Mutations in a nanobody designed against a DUF3617 family protein

The target is a DUF3617 family protein from Erythrobacteraceae, possibly a single domain of it.

Target sequence: MVRERAVRLAFAAAAAFFAMSWPVAAQAPELAMLDQLDKGNWQLRLRTDGSQRSICVRTGRELIQIRHRQSGCSHFVVQDEPNEVTVQYTCRGDGYGRTTIRREGNALVQIRSQGIQGGAPFSLEGEARRTGAC

Starting binder, a nanobody numbered sequentially along its chain: QVQLQESGGGLVQAGGSLRLSCAASGTIFRILFMGWYRQAPGKEREFVAAIISDGFEFYADSVKGRFTISRDNAKNTVYLQMNSLKPEDTAVYYCAVLVQGPGSPRQKDYWGQGTQVTVSS

The two are predicted to dock like this:
């Protein structure tokens, strides 16, 4: 098809033009809000059962797997906003979770997490606040 | 305080469909989780599907694309539409609901008595 070859040659020139016309915009790192959180020891206080737990925060991602404390789970970012993120994670053989973290300050967040662990449902709601150094 | 009424089980040929229902009634401030589990003879109970408070749906890998969970919030009822049924889907299906009662942050899970689903080859 001669017309398709001519269009492809013109498209190749247009492709060079398109490459020059589309600058790569700088993109924020994935889950950048978590990077803003102060490093150190944080106290998680769960409103759902009144329990408390210390978490050493280094990257902010330590706050995602509140119920599933194992490594090796896959993460999928569902929502990635300046003050709120939602991450769904899967721990093969032990279930799934969906965690929303809302930033109220670099040392204070609200956390909701729901899912399945060991076949049992869970729903957690609470607040994490930096308390000091790890 | 919370009662679960399950319905919709039965005998069906392979490739057929069934729709399970589970209605929650009683003293409920907030439903956090509604879902389905199943137990085949000689096996452990396994998760099937659930819908959580924000409407997100979880599915076991073995049922993805064949089963659909849905919820009617006005009736506090969860449904499981089971299509393309296989003999391996034969089990007792249990409704499970996680609720928060009025005046308390504490949660309690409630389980139905189970409904038999039998898929003949």

All structures and binding outcomes described here come from computational prediction, and none has been measured.

The first design makes the binder mutation R30K in CDR1, where R30 only grazes target E125. As a result of R30K, predicted affinity decreases relative to the starting design, which serves as the reference. The model cannot place the variant reliably, so its contacts are unknown. Lysine keeps the positive charge, which suggests that the longer reach or broader hydrogen bonding of arginine matters near E125.

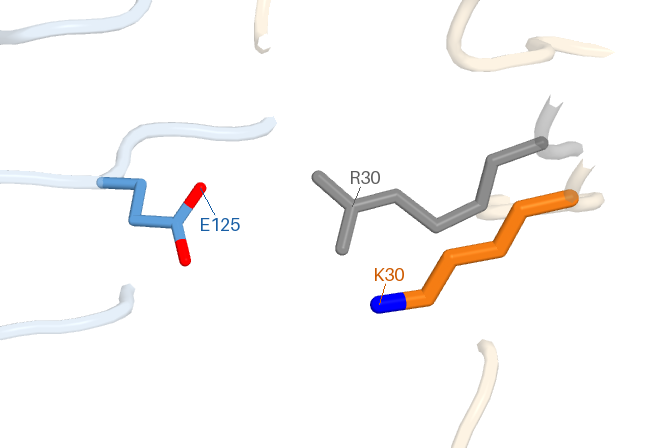
R30K is shown near target E125, with the old side chain in gray, the new one in orange and target residues in blue. Dashes in these pictures mark polar contacts in a single prediction; some don't hold up in repeat predictions, and the text doesn't count them.

F33H alters a CDR1 residue that rests against target I116 and P121. Carrying F33H, the modelled complex appears far less stable than the reference. No dependable pose emerges. Both target residues are nonpolar, so a likely explanation is that the polar imidazole gives up water on burial without finding a hydrogen-bonding partner.

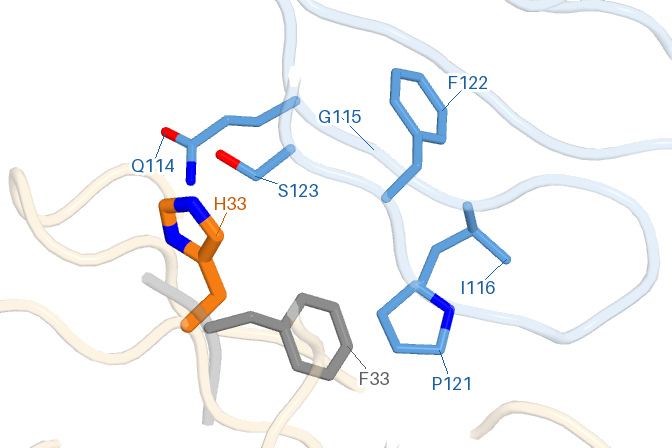
F33H is laid onto the earlier design's pose, beside target residues including I116, P121 and F122.

In CDR2, F56I replaces a ring that lies against target Q88 and R98. With F56I, predicted binding weakens. The docking of this variant is uncertain. Isoleucine branches close to the backbone and may fit this part of the loop poorly, or it may simply fail to reproduce the ring's packing.

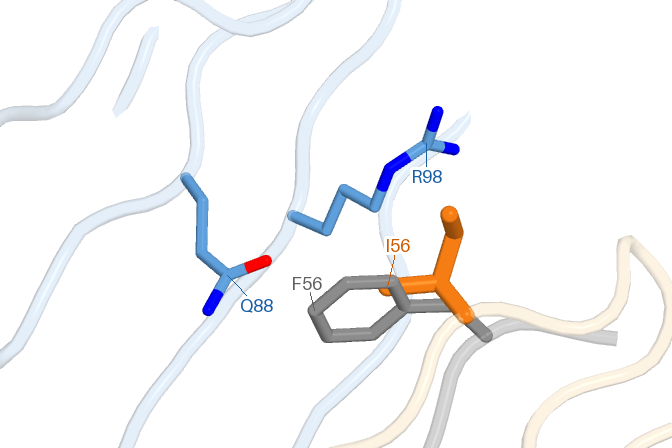
F56I is shown with target Q88 and R98.

D54W changes the CDR2 aspartate that forms a salt bridge with target R98. In the presence of D54W, computed binding to the target appears diminished. The model settles on no clear arrangement. Tryptophan can stack on arginine but cannot balance its charge, so the loss of the ion pair, perhaps together with the added bulk, is the probable cause.

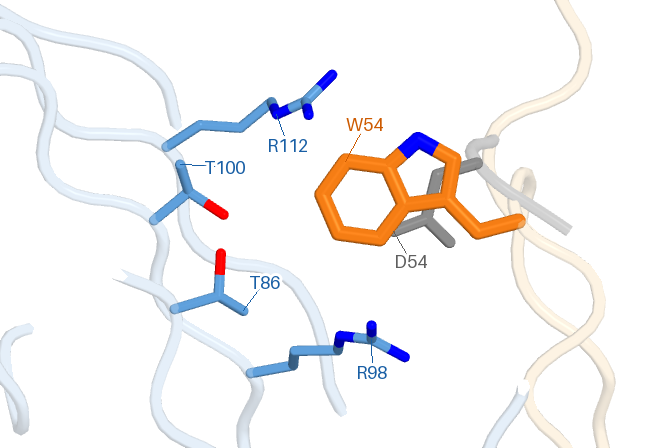
D54W is shown with target T86, R98, T100 and R112.

F56Q puts a polar amide in place of the ring that contacts target Q88 and R98. The mutation severely compromises predicted affinity for the target. There is no trustworthy pose to inspect. Glutamine could in principle hydrogen bond to either target residue, but that possibility apparently does not make up for the lost packing.

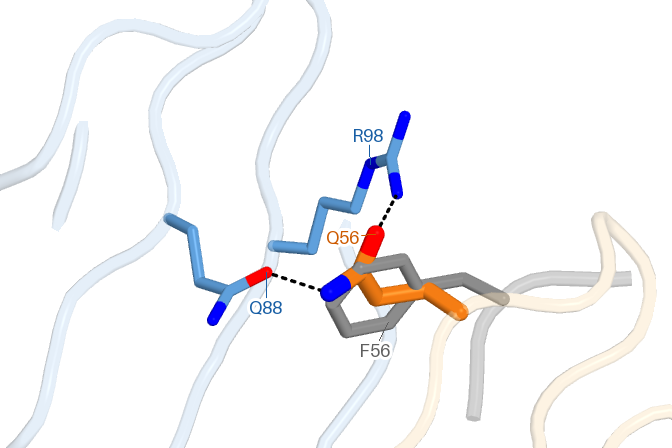
F56Q is shown beside target Q88 and R98.

F56S reduces the same binder side chain, again from its position against target Q88 and R98, to a small hydroxyl-bearing one. As a result of F56S, predicted affinity decreases sharply. The binding geometry is unresolved. Serine presumably surrenders the ring's contact surface and offers nothing useful in exchange.

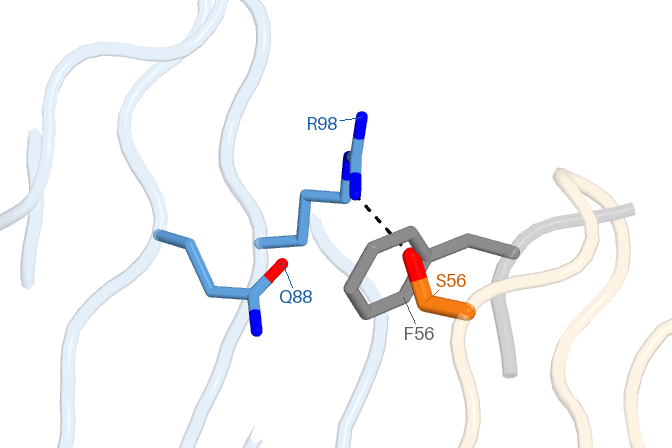
F56S is shown next to target Q88 and R98.

F56M offers target Q88 and R98 a flexible, nonpolar chain instead of the phenyl ring they touch. Carrying F56M, the predicted complex appears less stable than the reference. Its placement is also unreliable. Like isoleucine, methionine costs less than the two polar replacements, but hydrophobic character alone does not seem sufficient here.

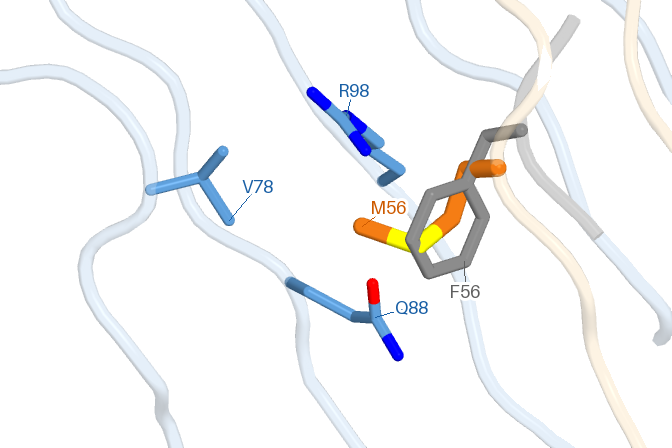
F56M is shown with target V78, Q88 and R98.

F33I exchanges the CDR1 ring that meets target I116 and P121 for a branched aliphatic side chain. With F33I, predicted binding improves greatly, and this design becomes the reference. Binder I33 contacts target P121 and F122, while framework residue Y37 loses its hydrogen bond to the backbone of target G119. Taken with F33H, the result suggests that this patch prefers a nonpolar group more compact than a ring, and that the better fit outweighs the lost bond.

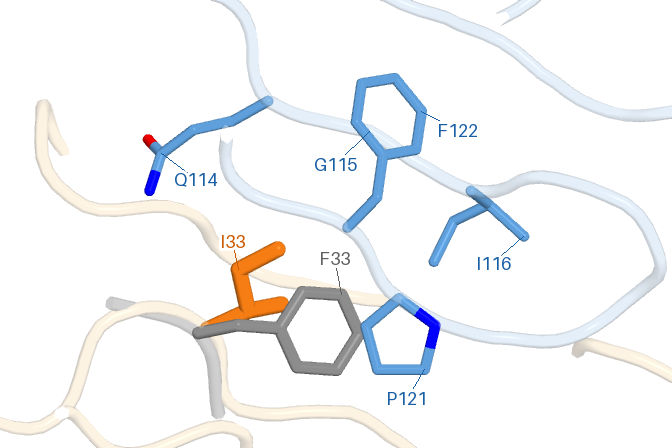
F33I is shown among target Q114, G115, I116, P121 and F122.

On the F33I background, F56L substitutes leucine for the ring resting on target Q88 and R98. In the presence of F56L, modelled binding appears greatly diminished. Leucine still touches both residues, and binder Y37 recovers its bond to target G119. However, binder S53 loses a backbone hydrogen bond to target Q114, and binder F58 loses contact with target Q88. The cost may therefore come from a shift in the surrounding CDR2 loop.

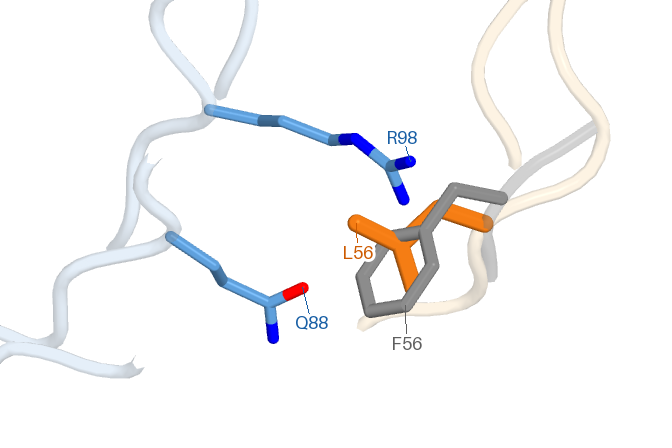
F56L is shown against target Q88 and R98.

F56G removes the side chain that contacts target Q88 and R98 altogether. The mutation boosts predicted affinity for the target, and F33I+F56G becomes the reference. G56 scarcely reaches target R98, but binder E57 gains a backbone hydrogen bond to target Q88, and the bond from binder Y37 to target G119 returns. The latter also returns with F56L, so it is unlikely to explain the gain alone. Glycine can adopt backbone angles unfavorable to other residues, including serine, and may let the loop settle closer to the target. Phenylalanine perhaps offsets a less favorable loop shape through ring packing, which the other side chains cannot match.

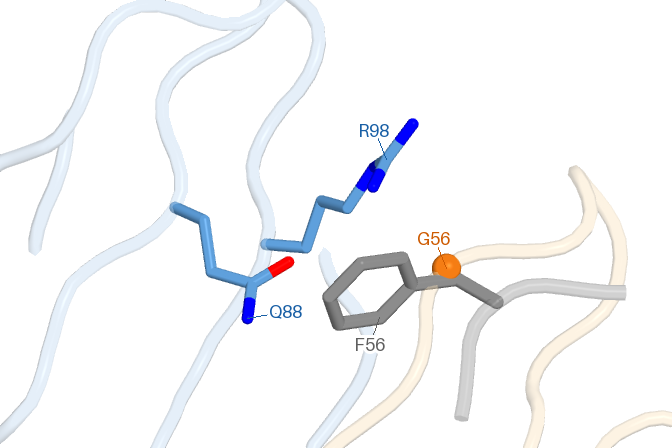
F56G is shown near target Q88 and R98.

S53H enlarges a CDR2 residue that makes two hydrogen bonds to target Q114, one of them involving backbone. As a result of S53H, predicted affinity decreases steeply. Histidine keeps one bond to Q114, but the backbone bond disappears. The ring may be too bulky for this site, and it offers no negative charge to nearby target R112.

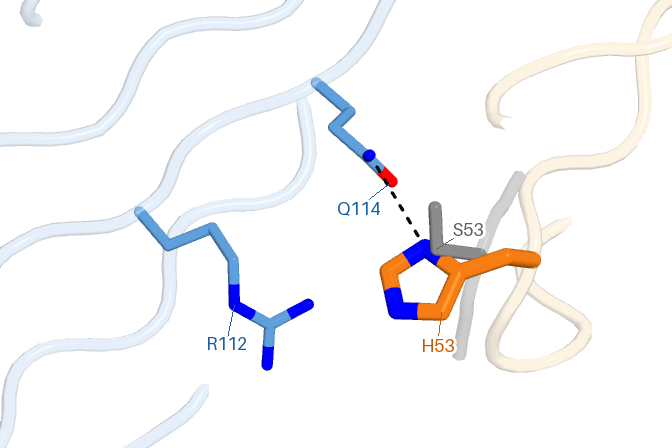
S53H is shown with target R112 and Q114.

S53D places a carboxylate at the same position, where serine is doubly bonded to target Q114. Carrying S53D, the computed complex appears about as stable as the reference, which keeps serine. Both bonds to Q114 are lost, and D53 instead forms a salt bridge with target R112. The new ion pair plausibly compensates, so the position seems to accept a small polar residue paired with either target partner.

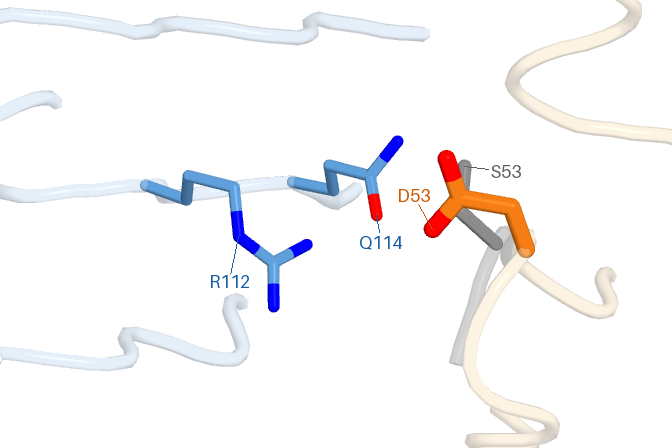
S53D is shown beside target R112 and Q114.

L32V shortens a CDR1 residue that packs against target S123 and makes a backbone hydrogen bond to target Q114. With L32V, predicted binding weakens markedly. Valine touches Q114 but keeps neither original interaction. Two more backbone-mediated bonds vanish, from binder Y59 to target Y96 and from binder Q107 to target S123. Losses across all three CDRs suggest that leucine's reach toward S123 helps seat the whole nanobody.

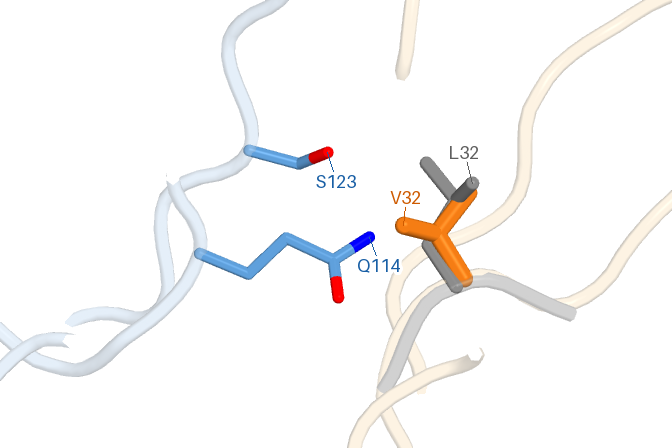
L32V is shown with target Q114 and S123.

I52T introduces a hydroxyl at a CDR2 position that packs against target R98 and Q114 in the reference. In the presence of I52T, predicted binding appears enhanced, and F33I+I52T+F56G becomes the reference. Threonine retains both contacts. Binder I33 gains contact with target G115 and binder L98 with target S123, although binder L32 loses its backbone bond to target Q114. A smaller, more polar side chain probably suits these polar neighbors and allows closer packing elsewhere. The L32 bond is evidently dispensable in this setting.

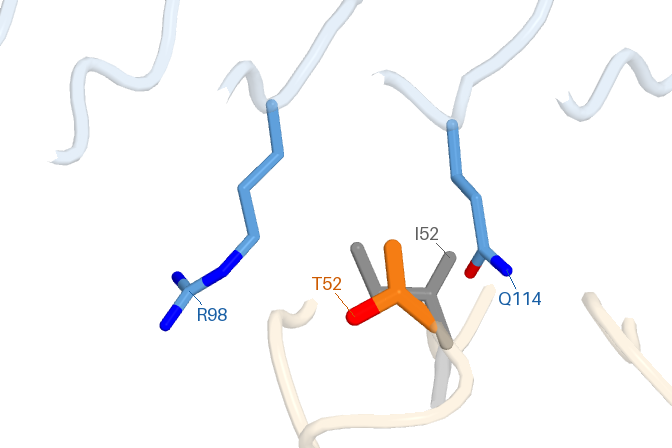
I52T is shown with target R98 and Q114.

I33V trims one carbon from the CDR1 side chain that now lies on target G115 and P121. The mutation spares predicted affinity for the target, and the reference keeps isoleucine. Valine maintains contact with P121 and touches target Q114 instead of G115. Either branched aliphatic residue appears able to cover this patch.

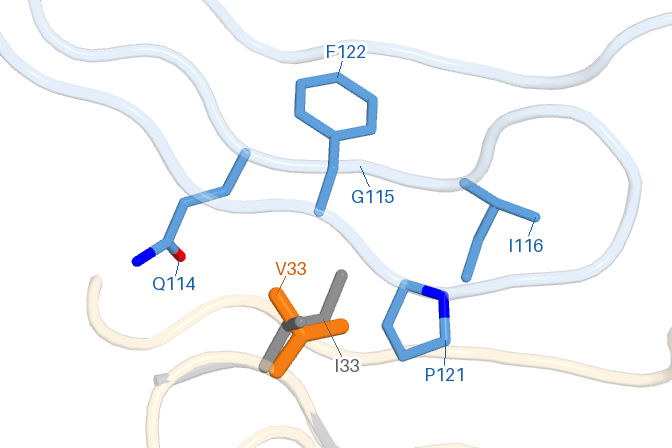
I33V is shown among target Q114, G115, I116, P121 and F122.

P105G replaces a CDR3 proline that only brushes the target loop residues R47 and T48. As a result of P105G, predicted affinity holds, and the reference is unchanged. Glycine retains a faint contact with T48. This position seems peripheral, with little depending on the rigidity or surface of proline.

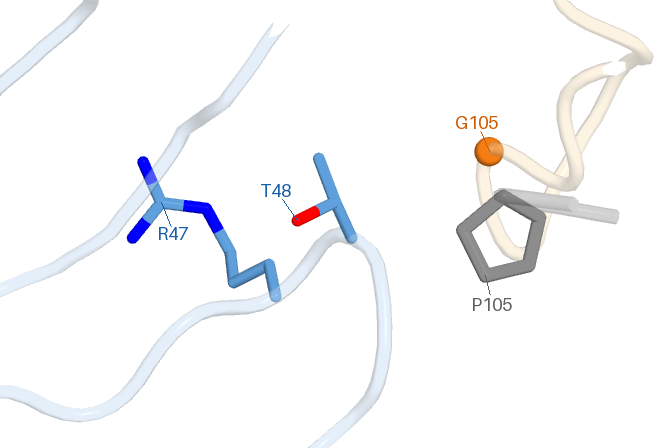
P105G is shown near target R47 and T48.

The best design overall is F33I+I52T+F56G. It is predicted to bind far better than the starting nanobody, and its interface is modelled with confidence.

Final binder sequence: QVQLQESGGGLVQAGGSLRLSCAASGTIFRILIMGWYRQAPGKEREFVAAITSDGGEFYADSVKGRFTISRDNAKNTVYLQMNSLKPEDTAVYYCAVLVQGPGSPRQKDYWGQGTQVTVSS

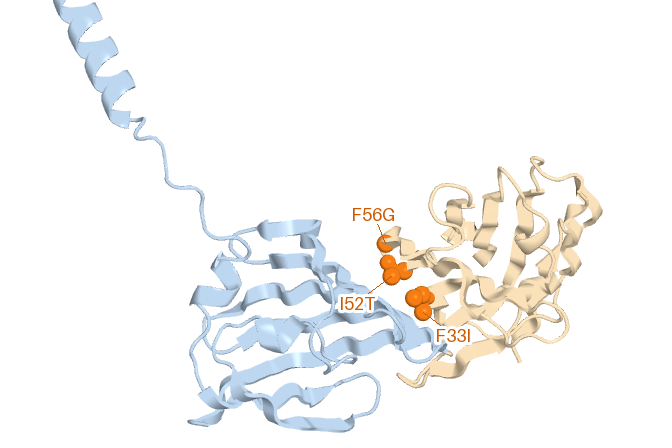
The whole final complex is shown with the target in pale blue, the binder in pale orange and the side chains that differ from the start as orange spheres.

The predictions favor a binder that covers the target's strands with well-fitted nonpolar groups and pairs with the surrounding charges. Target G115 and P121 suit a compact aliphatic residue at binder position 33, where isoleucine and valine do about equally well, and target S123 is better served by binder L32 than by valine. Around target R98 and Q114, the preferred CDR2 has threonine at 52, serine or aspartate at 53, aspartate at 54 for the salt bridge to R98, and glycine at 56. Arginine is favored at binder position 30, which forms a salt bridge with target E125 in the final model.

Other binder residues support that model but are not varied here. F47, A50 and F58 cover the region around target Y96 and I116, L98 lies along target P121 to S123, and D61 pairs with target R92. Y37, E57, Y59 and Q107 make backbone-mediated hydrogen bonds to target G119, Q88, Y96 and S123, respectively. The predictions disfavor lysine at binder position 30, rings at 33, histidine at 53, tryptophan at 54 and every side chain tried in place of phenylalanine at 56, whereas position 105 tolerates either proline or glycine.